Antibody design against a cupin protein

The target is a cupin type-2 domain-containing protein from a Rhodospirillaceae bacterium.

Target sequence: MTHALAHTYDVSEREMIVETRDVRVHTLLLTAGQTIPWHKHSNVDDTFLCMTGKMTIRTDSEDAEISLKPGERYTAPAGVGHFVEPATDEGTKFLLIQAVGQHDYIPLDDPA

Starting heavy (HC) and light (LC) variable domains, each numbered sequentially: VH: QVQLVQSGAEVKKPGSSVKVSCKASGYNFTRHRIHWVRQAPGQGLEWMGWIYPSSGTTQYNEKFKGRVTITADKSTSTAYMELSSLRSEDTAVYYCARGYNSLRYWGQGTTVTVSS VL: DIQMTQSPSSLSASVGDRVTITCKASQNIYLFFAWYQQKPGKAPKSLISSATSLQSGVPSRFSGSGSGTDFTLTISSLQPEDFATYFCQQFFGRVFTFGQGTKVEIK

All structures and binding effects here are computed predictions, with no experimental measurements behind them.

What happens when HC Y100I and S102R are combined with LC F32L and S50A?

Prediction: The set is very harmful, and no reliable complex emerges. In the starting design, HC Tyr100 packs against target Pro37, Trp38 and Phe83, and LC Phe32 against target Leu5, Thr8, Tyr105 and Pro107. HC Ser102 hydrogen-bonds to target Asp109, and LC Ser50 to the Pro107 backbone. Both rings and both serine hydroxyls go at once, so blame cannot be assigned. The starting design remains the template, the best so far on which each new design is built.

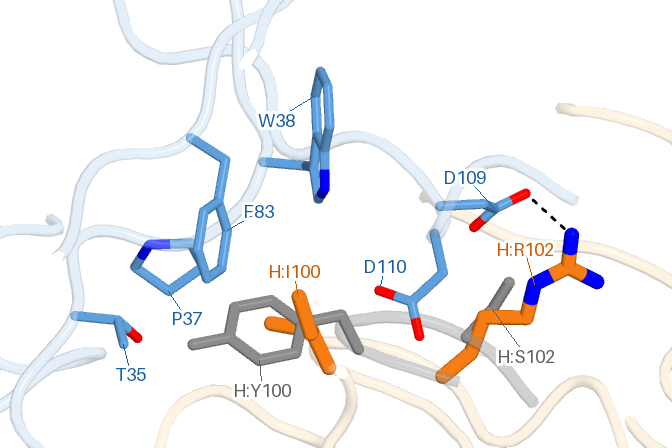
HC Y100I and S102R, with old side chains in gray, new ones in orange, and target residues including Pro37, Phe83 and Asp109 in blue. Each close-up shows one of several predicted models, with close polar atoms joined by dashes; the text follows the consensus of the predictions, so the two can differ.

How does the template respond to HC R31Y and Y52F with LC L31F and S50Y?

Prediction: The calculation strongly disfavors them and cannot place the antibody with confidence. HC Arg31 had a salt bridge to target Glu65, HC Tyr52 a hydrogen bond to target Glu85, and both LC residues met target Pro107. Lost polar bonds or added bulk could be responsible.

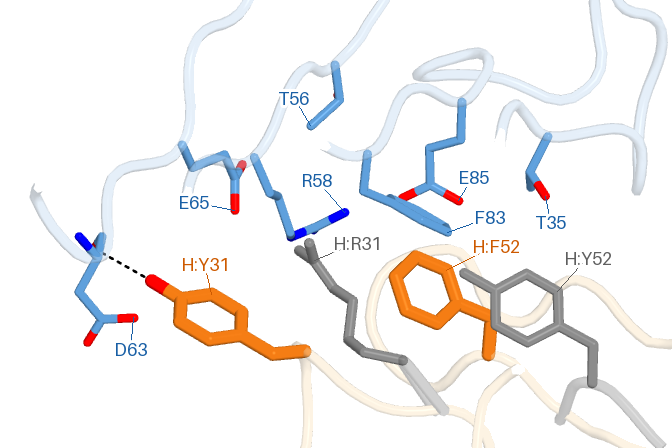
HC R31Y and Y52F near target Arg58, Glu65 and Glu85.

What does HC Y100K do on its own?

Prediction: It is severely damaging, leaving the binding mode uncertain. The tyrosine in CDR-H3 hydrogen-bonded to target Thr35 and lay against Pro37, Trp38 and Phe83. A flexible, charged lysine is probably a poor substitute for a flat ring on this largely nonpolar patch.

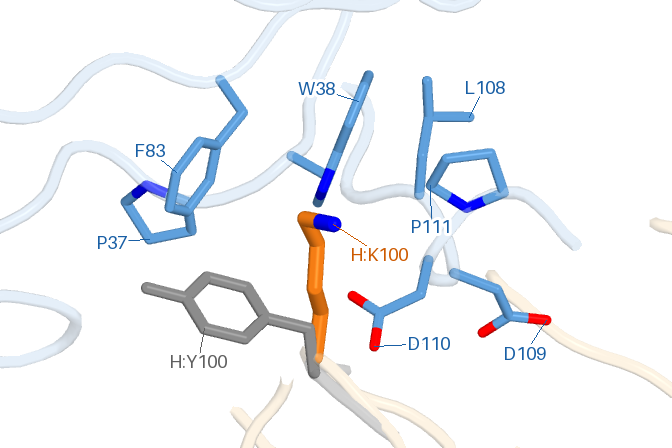
HC Y100K, laid onto the template's pose, with target Pro37, Trp38 and Phe83.

What is the effect of LC F32H, in CDR-L1?

Prediction: The mutation is helpful and enters the template. Of the phenylalanine's target partners, the smaller, more polar histidine keeps only Pro107 in this model. Elsewhere, HC Tyr100 gains packing on target Asp109 and Asp110, while its hydrogen bond to Thr35 and that of LC Gln55 to Asp109 disappear. These mixed shifts do not clearly explain the gain.

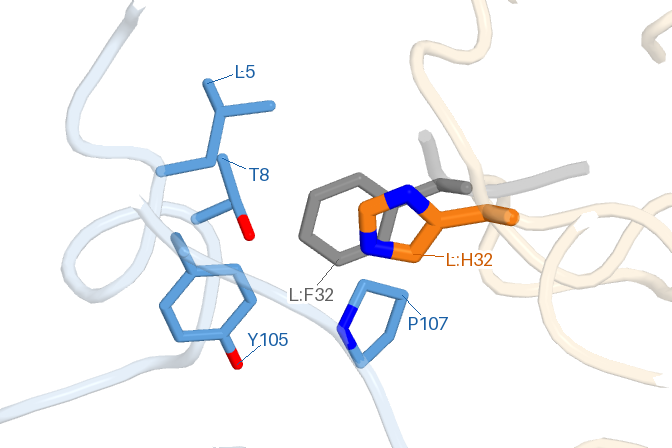
LC F32H with target Leu5, Thr8, Tyr105 and Pro107.

How does HC S54K, in CDR-H2, fare?

Prediction: It is advantageous and is carried forward. The serine made no lasting contact, whereas lysine packs against target Glu85 and forms a salt bridge with it. Length and positive charge likely let it reach an acid that serine could not.

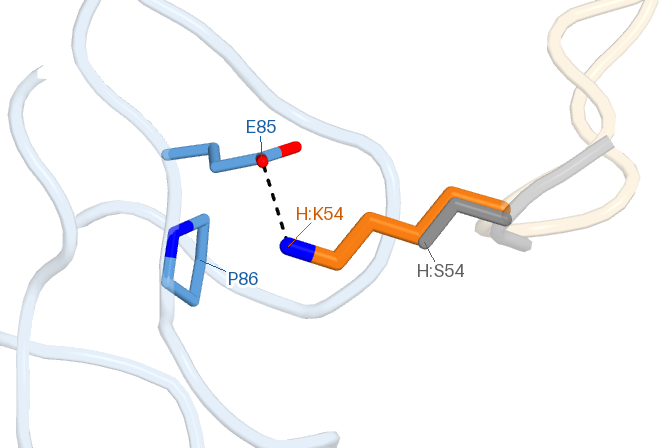
HC S54K with target Glu85 and Pro86.

What follows from LC S50R, in CDR-L2?

Prediction: This mutation is highly damaging, and the model settles on no trustworthy arrangement. The serine hydrogen-bonded to the backbone of target Pro107. Such a close approach may leave no room for arginine, even with acidic target Asp109 nearby.

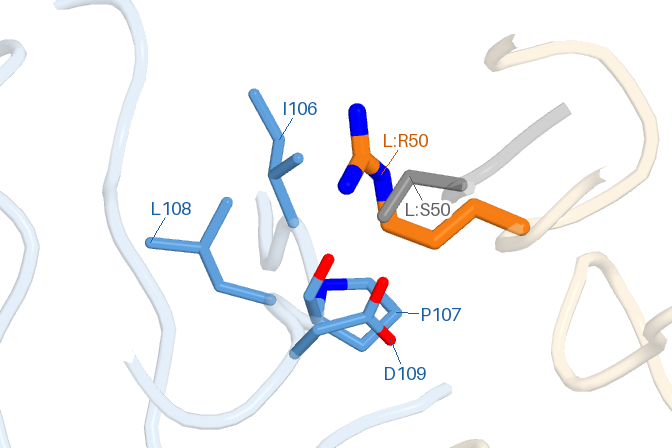
LC S50R beside target Pro107, Leu108 and Asp109.

What does LC F92Y change in CDR-L3?

Prediction: It is harmless but brings no gain, so the template keeps phenylalanine. Either ring packs on target Leu5 and on helical His7 and Thr8. The added hydroxyl appears to find no partner.

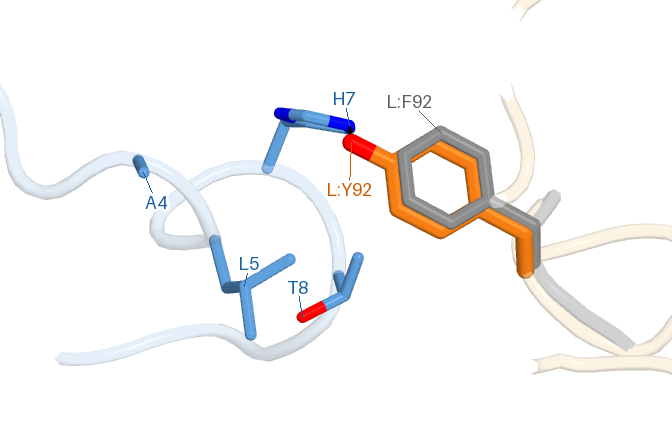
LC F92Y against target Leu5, His7 and Thr8.

What if HC R31Y and K54S accompany LC H32F and G93R?

Prediction: The combination is strongly disfavored by the calculation, which finds no dependable pose. It undoes both earlier gains and removes the side chains that formed salt bridges with target Glu65 and Glu85. It also puts a large arginine where LC Gly93 had no steady contact. Any of these could contribute.

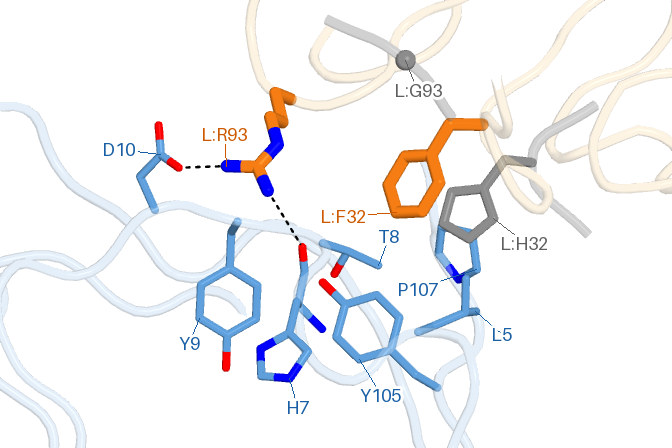
LC H32F and G93R with target His7, Thr8, Asp10 and Pro107.

How do HC S55A and Y100F work together with LC Q55K and R94K?

Prediction: The group is favored by the calculation and becomes the new template. LC Lys55 forms a salt bridge with target Asp109, which glutamine only grazed. LC Lys94 preserves arginine's salt bridge to target Asp10 and adds packing there. HC Phe100 stays against target Phe83 and Asp110, gaining Thr35 while leaving Pro37, Trp38 and Asp109. HC Ala55, like the serine before it, hardly reaches the target. The new charge pair is a plausible benefit, but no mutation is tested separately.

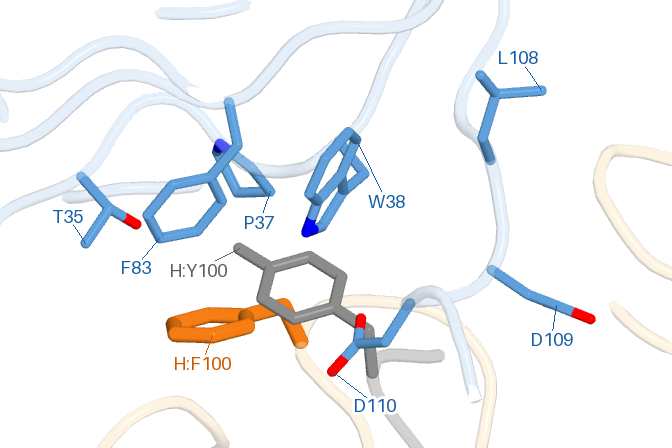
HC Y100F with target Thr35, Pro37, Phe83 and Asp110.

What happens with HC S102D, in CDR-H3?

Prediction: The change is harmful. Serine's hydrogen bond to target Asp109 gives way to a close meeting of negative charges, which presumably repel each other.

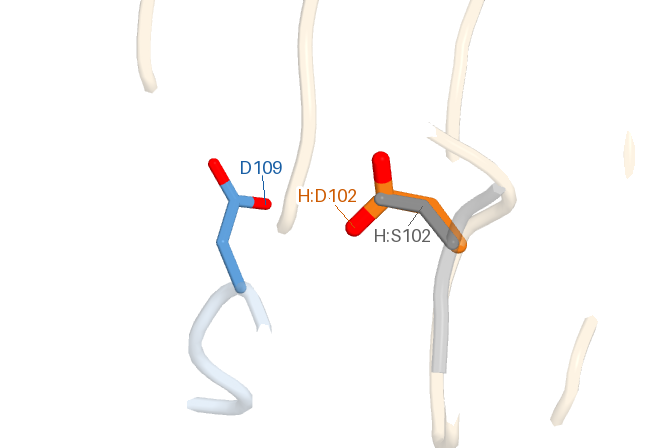
HC S102D next to target Asp109.

What about the neighboring mutation HC N101D?

Prediction: The damage is large. Asparagine hydrogen-bonded to the backbone of target Trp38 and Leu108, while aspartate merely brushes Pro37. The two side chains have nearly the same shape, so the likely causes are the loss of the amide's hydrogen-bond donor and a new negative charge near an acidic target loop.

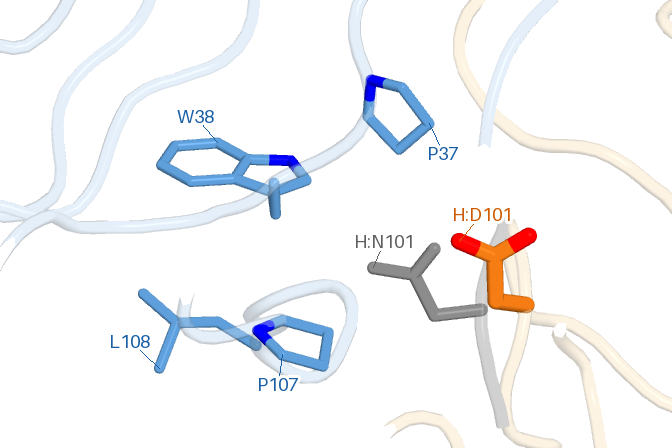
HC N101D with target Pro37, Trp38 and Leu108.

What results from HC H32N, F100W and S102T plus LC F91Y?

Prediction: Together they are very harmful. HC Asn32 keeps histidine's hydrogen bond to target Asp110 but not its packing, and LC Tyr91 loses phenylalanine's contact with target Pro107. HC Trp100 retains the old ring's partners and adds target Pro37, while HC Thr102 still bonds to target Asp109. The lost packing may matter, though the contacts account poorly for so large a drop.

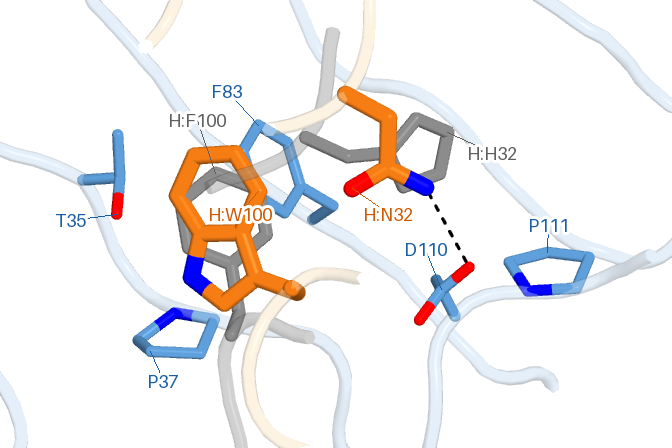
HC F100W and H32N with target Thr35, Pro37, Phe83 and Asp110.

How does the template take HC F100Y with LC Y30G, H32F and K55Q?

Prediction: The calculation disfavors this design by a wide margin. LC Gly30 gives up tyrosine's packing on target Ala4, and LC Gln55 offers target Asp109 a hydrogen bond in place of a salt bridge. LC Phe32 touches the same residues as histidine now does, and HC Tyr100 regains its hydrogen bond to target Thr35. Apart from Y30G, these mutations restore starting residues, so the cost could lie in the reversions, the glycine or both.

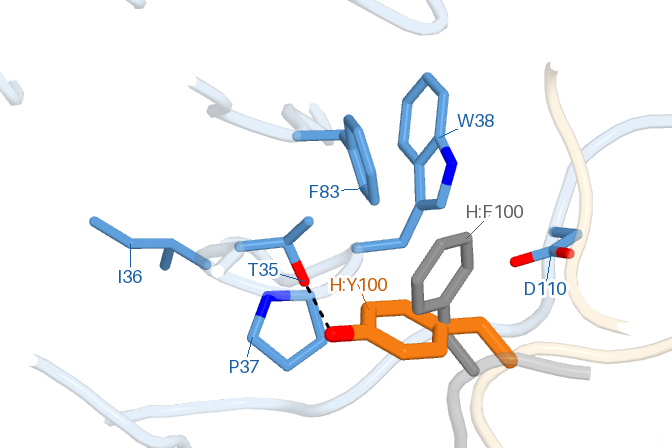
HC F100Y with target Thr35, Pro37, Phe83 and Asp110.

What does LC G93D do in CDR-L3?

Prediction: It is tolerated without benefit and is not kept. Glycine only skimmed target His7, and aspartate makes no steady contact. The neighboring salt bridge between LC Lys94 and target Asp10 disappears, suggesting that this pair is not essential.

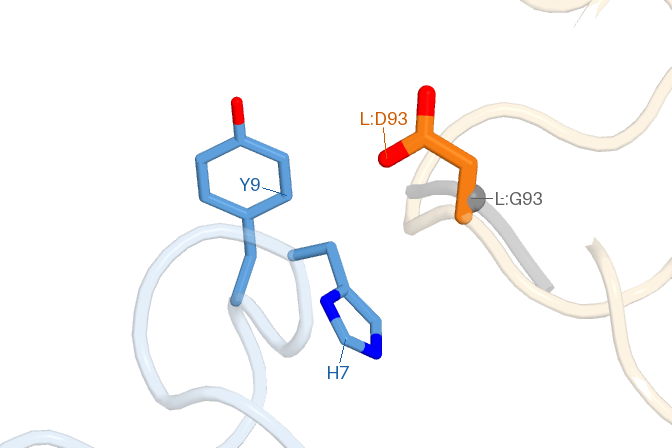
LC G93D near target His7 and Tyr9.

How does HC N101L compare with the template?

Prediction: Leucine is severely damaging, and no convincing complex forms in the model. Its side chain cannot replace asparagine's hydrogen bonds to the backbone of target Trp38 and Leu108. Since aspartate also fares badly, the site seems to need the amide itself, beyond a side chain of similar size.

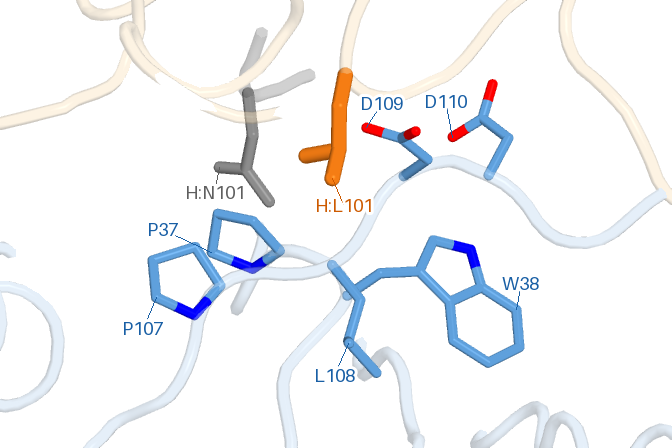
HC N101L with target Trp38, Pro107 and Leu108.

What is the effect of HC F100V?

Prediction: It proves very harmful. Valine packs on target Pro37 and Asp110 but loses Thr35, Phe83 and the backbone hydrogen bond to Asp110. Being nonpolar is apparently not enough, and the result with lysine likewise points to a need for a ring.

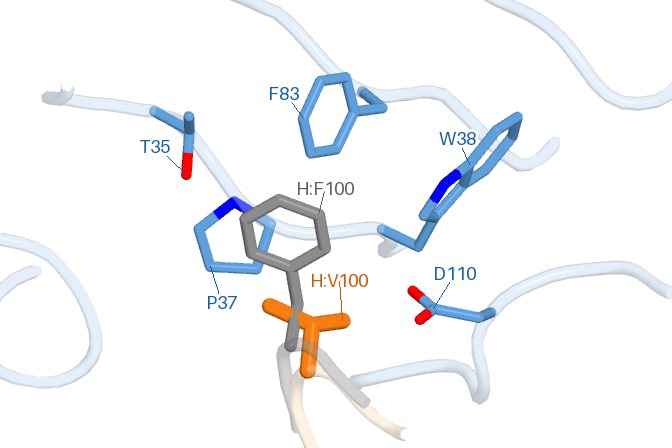
HC F100V with target Thr35, Pro37, Phe83 and Asp110.

What comes of HC R31Y, T57F and F100H with LC K94G?

Prediction: The set is strongly disfavored, with the antibody's placement left unresolved. It removes the charges paired with target Glu65 and Asp10, enlarges HC Thr57 where it packed on target Gly33, and puts a more polar ring where HC Phe100 met target Phe83. Their separate effects are unknown.

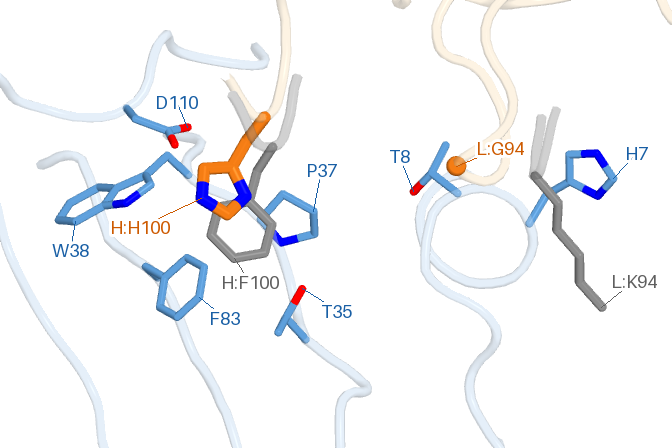
HC F100H and LC K94G, laid onto the template's pose, with target Thr8, Thr35, Phe83 and Asp110.

The best design overall carries HC S54K, S55A and Y100F with LC F32H, Q55K and R94K. It is predicted to be far better than the start, and its interface is modelled with confidence.

Final sequences: VH: QVQLVQSGAEVKKPGSSVKVSCKASGYNFTRHRIHWVRQAPGQGLEWMGWIYPKAGTTQYNEKFKGRVTITADKSTSTAYMELSSLRSEDTAVYYCARGFNSLRYWGQGTTVTVSS VL: DIQMTQSPSSLSASVGDRVTITCKASQNIYLHFAWYQQKPGKAPKSLISSATSLKSGVPSRFSGSGSGTDFTLTISSLQPEDFATYFCQQFFGKVFTFGQGTKVEIK

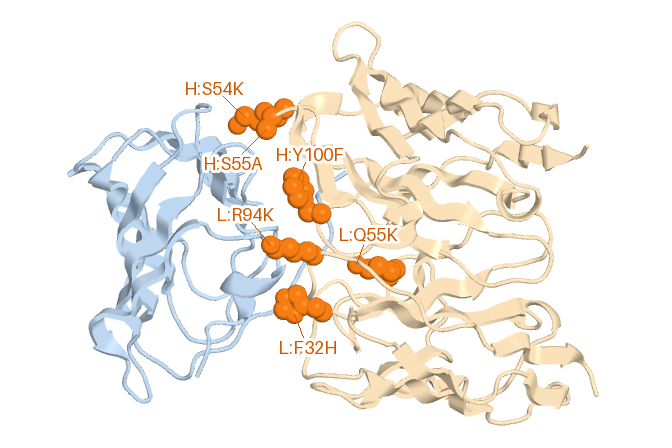
The final complex, with the target in pale blue, the antibody in pale orange and the side chains that differ from the start as orange spheres.

For this target, the predictions favor a CDR-H3 with phenylalanine or tyrosine at HC 100 against target Phe83, asparagine at HC 101 for the target backbone, and serine at HC 102 for target Asp109. They favor small Ser50 and histidine at position 32 of the LC beside target Pro107, and accept either phenylalanine or tyrosine at LC 92 against the target's N-terminal helix.

Positive charges facing target acids also suit the models, most clearly HC Lys54 at Glu85. LC Lys55 at Asp109 and HC Arg31 at Glu65 fit that pattern, and HC His32 and LC Phe91 add contacts at target Asp110 and Pro107, but these four are only ever changed in groups. The predictions argue against lysine or valine at HC 100, leucine at HC 101, aspartate at HC 101 or 102, and arginine at LC 50.